Antibody substitutions against a DUF2577 family protein from Eubacteriales

Target: MEDNPYSSFWQAIRQEIAEQRIPANVTGTVTSAAPLKIKMGNIELDQNDVKVNALLRGDDALRLGDTVLMTPRGDQQLFYVLCKVVGA

Starting Fv, with heavy (HC) and light (LC) chains each numbered sequentially: VH: QVQLVESGPEMRKPGESLKISCKTSGYTFTDSKLAWVRQLPGKGLQWMGIIDPGDSKTRYHPSVQGHVTMSTDSSLTTAYLQWSSLKASDTGIYYCARNGGSFPTNFTIHSWGQGTLVTVSS VL: DIQLTQSPDSLAVSLGERATINCKSSQSLLQSFFNLNGLAWYQHKSGQPPKLLFFWAYIRASGVSDRFSGSGSGTDFTLTIDNLQAEDVALYYCQHVFSYPLNFGQGTKLEIK

All structures and binding effects here are model predictions, and experiments might show otherwise.

Problem 1. Report the expected binding outcome of HC K33F with LC N35D, relative to the parent (the best design so far).

Solution. Binding is likely impaired, and the parent stays. In the parent, HC K33 in CDR-H1 forms a salt bridge with target E44, and LC N35 in CDR-L1 hydrogen-bonds to target E16. The candidate has no reliable pose. Phenylalanine cannot keep the bridge and aspartate may repel E16, but their effects cannot be separated.

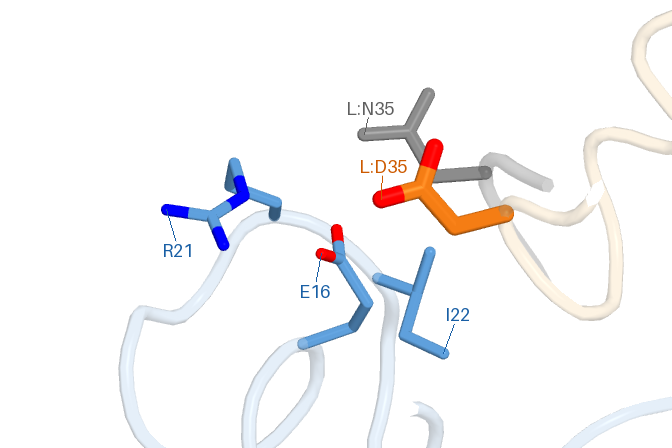
LC N35D overlaid on the parent's pose near target E16, R21 and I22, with the old side chain gray, the new one orange and target residues blue. Each close-up shows one of several predicted models, with close polar atoms joined by dashes; the description keeps to bonds found in a majority of the models.

Problem 2. Does HC F103I with HC P104G bind better or worse than the parent?

Solution. Predicted binding drops, so neither is kept. In CDR-H3, HC F103 nestles among target F9, W10, I43, L45, D49 and F79, with a backbone hydrogen bond to D49, while HC P104 rests against target Y6 and F9. No convincing pose emerges. Isoleucine may underfill this largely hydrophobic site, and glycine may loosen the loop.

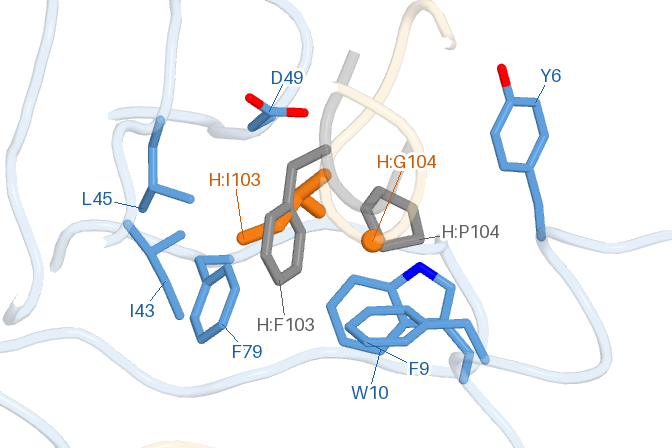
HC F103I and P104G with target Y6, F9, W10, I43, L45, D49 and F79.

Problem 3. Does LC F33T compromise binding?

Solution. No, it is predicted to strengthen binding, and this candidate becomes the parent. The CDR-L1 phenylalanine lies against target M40 and G41, whereas threonine meets V26 and M40. LC I59 also gains contact with target F9. The compact side chain may let the light chain settle more snugly.

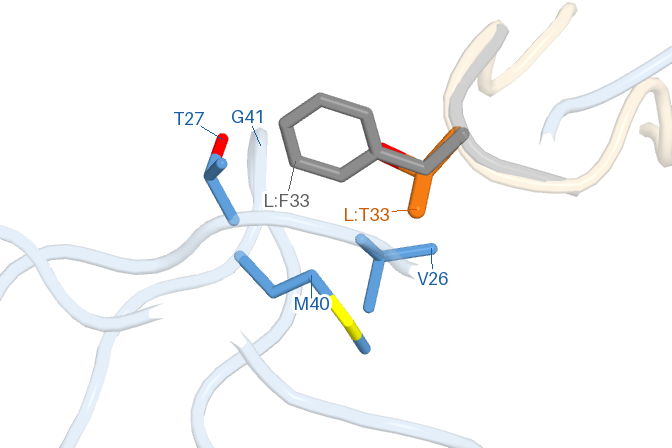
LC F33T beside target V26, M40 and G41.

Problem 4. Is HC P104E with LC S62Y an improvement over the parent?

Solution. No, the model makes it a large step backward, and both are dropped. HC P104 sits against target Y6 and F9, while LC S62 in CDR-L2 only grazes target E2, D3 and P5. The candidate cannot be placed reliably. A charge against aromatic rings seems the likelier problem, though this pair cannot establish that.

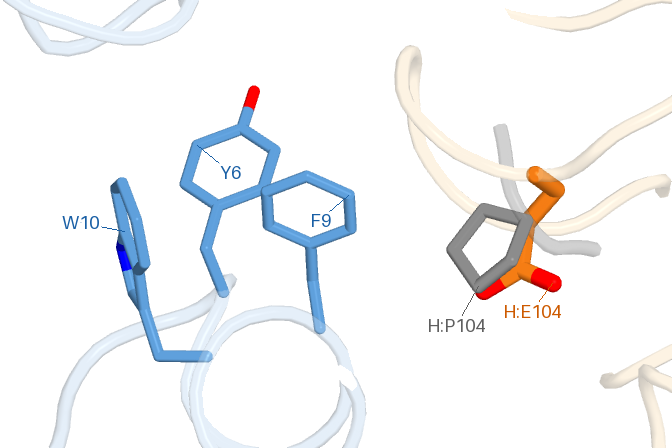
HC P104E near target Y6, F9 and W10.

Problem 5. Is HC P104E alone worse at binding than the parent?

Solution. Yes, it is predicted to be far worse and is discarded. Again no reliable pose forms, so this substitution suffices without LC S62Y. Proline probably both shapes CDR-H3 and offers a nonpolar face to the target helix bearing Y6 and F9, roles that suit flexible, charged glutamate poorly.

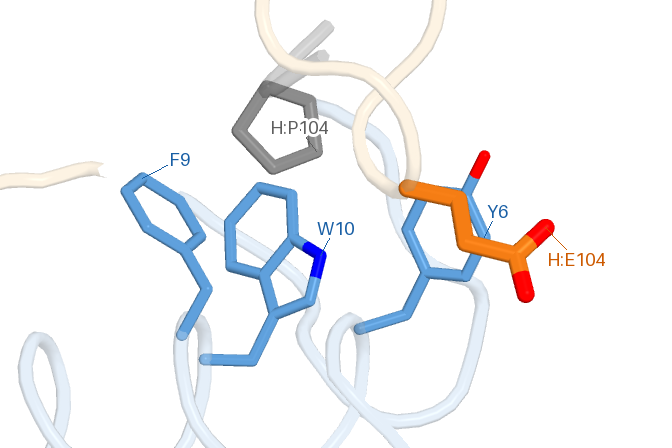
HC P104E overlaid on the parent's pose near target Y6, F9 and W10.

Problem 6. Describe how HC P104S with LC T33R binds compared with the parent.

Solution. It is expected to bind far more weakly, leaving the parent unchanged. Serine removes the proline ring from target Y6 and F9, and arginine puts a long, charged chain where threonine meets target V26 and M40. Either could spoil a nonpolar contact, but the pose is too uncertain to say more.

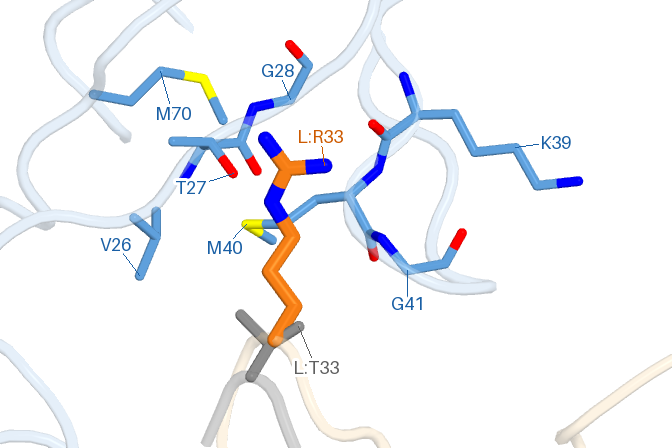
LC T33R overlaid on the parent's pose near target V26, M40 and G41.

Problem 7. Report the expected binding outcome of LC F34V relative to the parent.

Solution. It is likely comparable and is not adopted. In CDR-L1, LC F34 touches target I13, M40, I43 and F79; valine keeps only I13 and I43. LC T33 loses target V26, LC F98 loses its backbone hydrogen bond to target N42, and HC K33 approaches the like-charged target K37. These losses cost surprisingly little, suggesting that the large ring is dispensable.

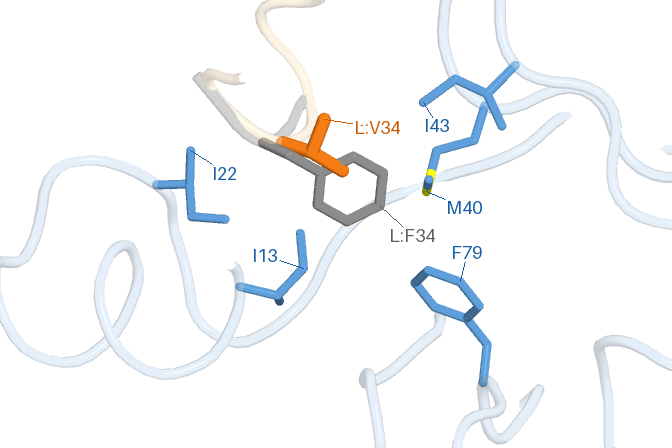
LC F34V among target I13, M40, I43 and F79.

Problem 8. Does LC F34V with LC F98Y bind better or worse than the parent?

Solution. Neither: predicted binding is about the same, and the parent stays. Valine again keeps target I13 and I43, and LC T33 again loses target V26. In CDR-L3, tyrosine lies against target N42 and hydrogen-bonds to it, where phenylalanine offered a backbone bond. That contact brings no clear gain here.

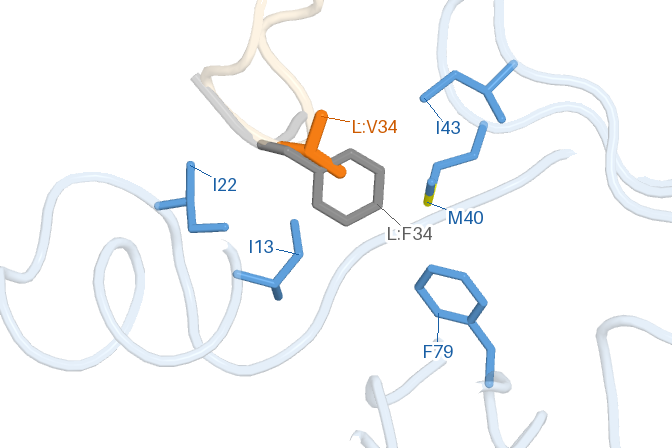
LC F34V, from the paired candidate, near target I13, M40, I43 and F79.

Problem 9. Does HC D31L with LC S99R compromise binding?

Solution. No, modelled binding is intact but no better, so neither is kept. In CDR-H1, HC D31 brushes target N48, and leucine brushes Q47 and N48. LC 99 in CDR-L3 skims target N42 as either serine or arginine. Both positions seem too peripheral for these changes to matter.

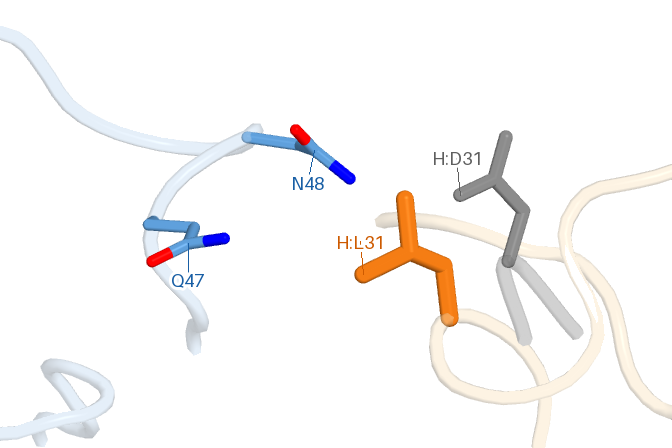
HC D31L near target Q47 and N48.

Problem 10. Is HC K57D with LC F98Y an improvement over the parent?

Solution. Yes, it is a predicted improvement, and both carry forward. HC K57 in CDR-H2 has no stable partner, while aspartate lies near the like-charged target E44, which hardly explains a gain. LC Y98 again lies against and hydrogen-bonds to target N42, and HC D55 gains contact with target P35. Removing a positive charge from the loop facing target K37 may help, but neither substitution is tested alone.

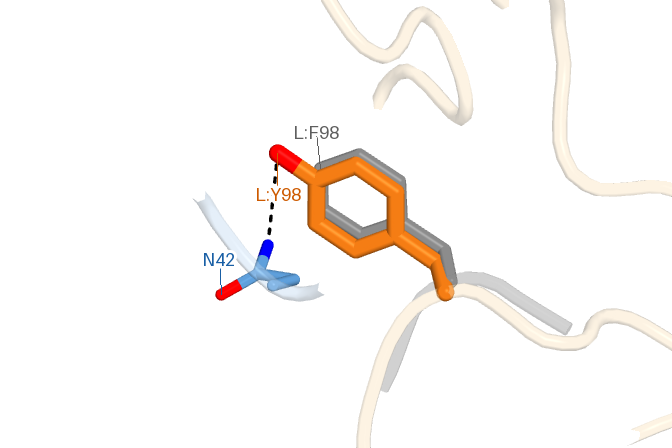
LC F98Y beside target N42.

Problem 11. Is HC S102R worse at binding than the parent?

Solution. No, it is computed to be better and becomes the parent. The CDR-H3 serine only grazes target D49, whereas arginine hydrogen-bonds to the backbone of target Q77. Its length probably gives it a partner that serine cannot reach.

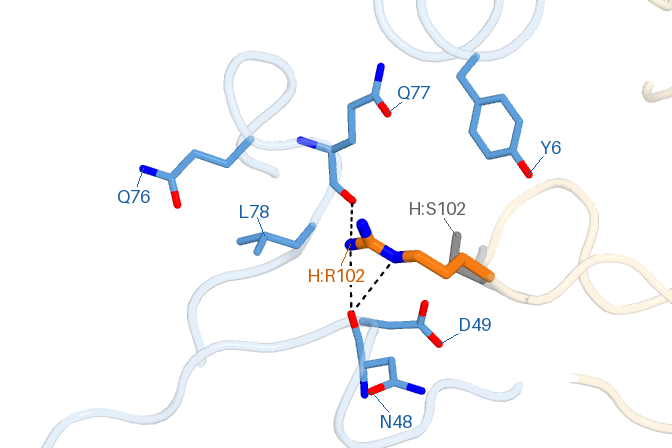
HC S102R near target Y6, D49 and Q77.

Problem 12. Describe how HC P104E binds compared with this parent.

Solution. It is predicted to bind far more weakly and is discarded. With the proline gone from target Y6 and F9, no dependable pose remains. The gains elsewhere apparently cannot compensate.

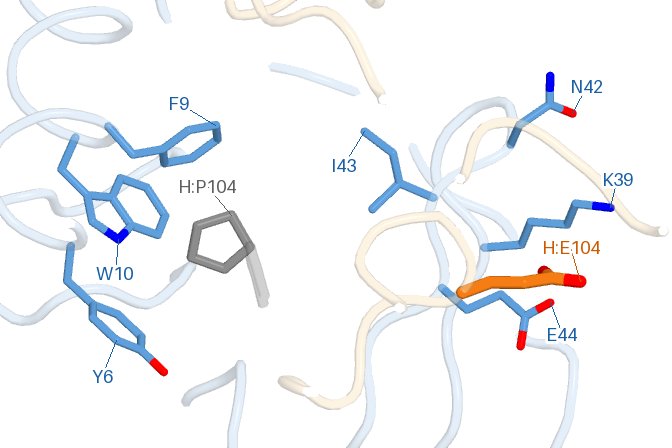
HC P104E overlaid on the parent's pose, with target Y6, F9 and W10 among the residues drawn.

Problem 13. Report the expected binding outcome of HC T105V with LC T33D relative to the parent.

Solution. Binding is likely severely impaired, and neither is kept. HC T105 in CDR-H3 rests on target Y6 and hydrogen-bonds to it, but valine lacks the hydroxyl. Aspartate brings a charge to the nonpolar target V26 and M40. The candidate has no trustworthy pose, and either substitution could be responsible.

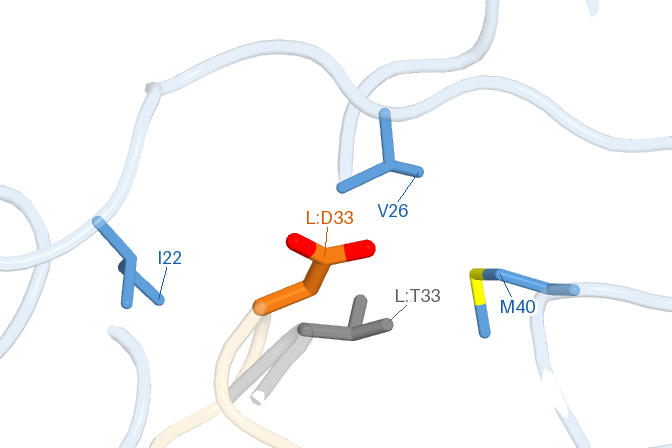
LC T33D overlaid on the parent's pose near target I22, V26 and M40.

Problem 14. Does HC D57E with LC F55S bind better or worse than the parent?

Solution. Predicted binding drops sharply, so the parent stays. HC D57, still near target E44, now forms a salt bridge with target K37, and the framework residue LC F55 rests against target P5. No reliable pose is found. Glutamate keeps the charge while serine gives up a whole ring, making LC F55S the more plausible, though unproven, cause.

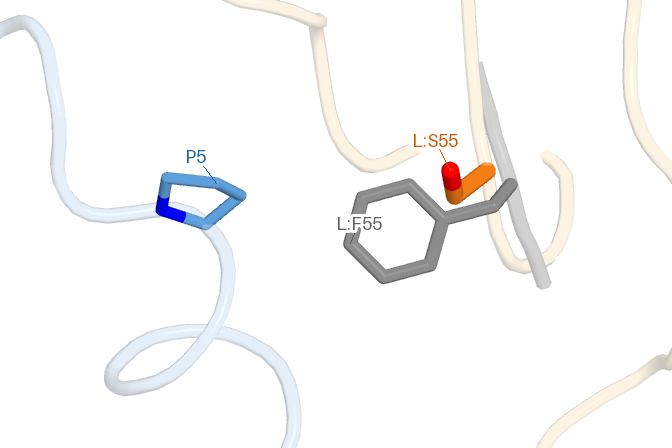
LC F55S overlaid on the parent's pose beside target P5.

Problem 15. Does LC F34V compromise binding in the current parent?

Solution. No, it strengthens predicted binding and is kept. As before, valine holds target I13 and I43 and gives up M40 and F79, so its contacts do not explain the gain. The parent has acquired HC K57D, HC S102R and LC F98Y since valine proved neutral, suggesting that its value depends on context.

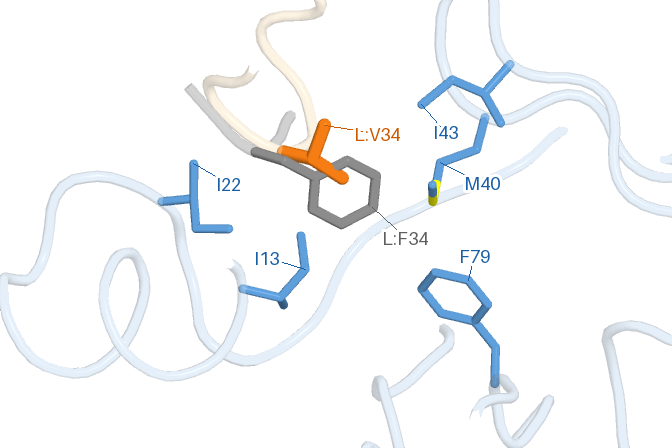
LC F34V among target I13, M40, I43 and F79.

The best design combines HC K57D and S102R with LC F33T, F34V and F98Y. It is predicted to bind far better than the start, with moderate confidence in its interface.

Its sequence is: VH: QVQLVESGPEMRKPGESLKISCKTSGYTFTDSKLAWVRQLPGKGLQWMGIIDPGDSDTRYHPSVQGHVTMSTDSSLTTAYLQWSSLKASDTGIYYCARNGGRFPTNFTIHSWGQGTLVTVSS VL: DIQLTQSPDSLAVSLGERATINCKSSQSLLQSTVNLNGLAWYQHKSGQPPKLLFFWAYIRASGVSDRFSGSGSGTDFTLTIDNLQAEDVALYYCQHVYSYPLNFGQGTKLEIK

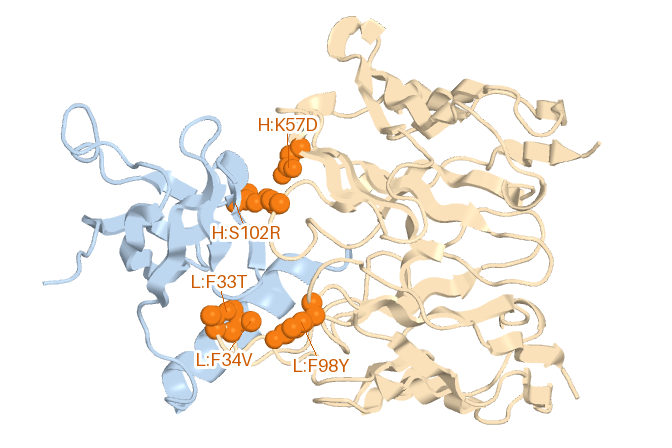
The whole final complex, with the target pale blue, the binder pale orange and side chains that differ from the start as orange spheres.

For this target, the predictions favor a hydrophobic core: aromatic HC F103 among target F9, W10, I43, L45 and F79, and HC P104 against target Y6 and F9. LC L36, F55 and W56 extend the nonpolar contact along the same target helix. Compact, uncharged residues suit LC 33 beside target M40 and, in the right background, LC 34 beside target I13 and I43.

Around this core, the favored design sets acidic HC D52, D55 and D57 against target K37. It makes hydrogen bonds from HC R102 to the target Q77 backbone, HC T105 to target Y6, HC N106 to the target E44 backbone, LC N35 to target E16 and LC Y98 to target N42.

The clearest thing to avoid is glutamate at HC 104. The predictions also disfavor other replacements of that proline, charge at LC 33 or 35, removing the ring at HC 103 or LC 55, and nonpolar residues at HC 33 or 105, although each of these warnings rests on paired substitutions.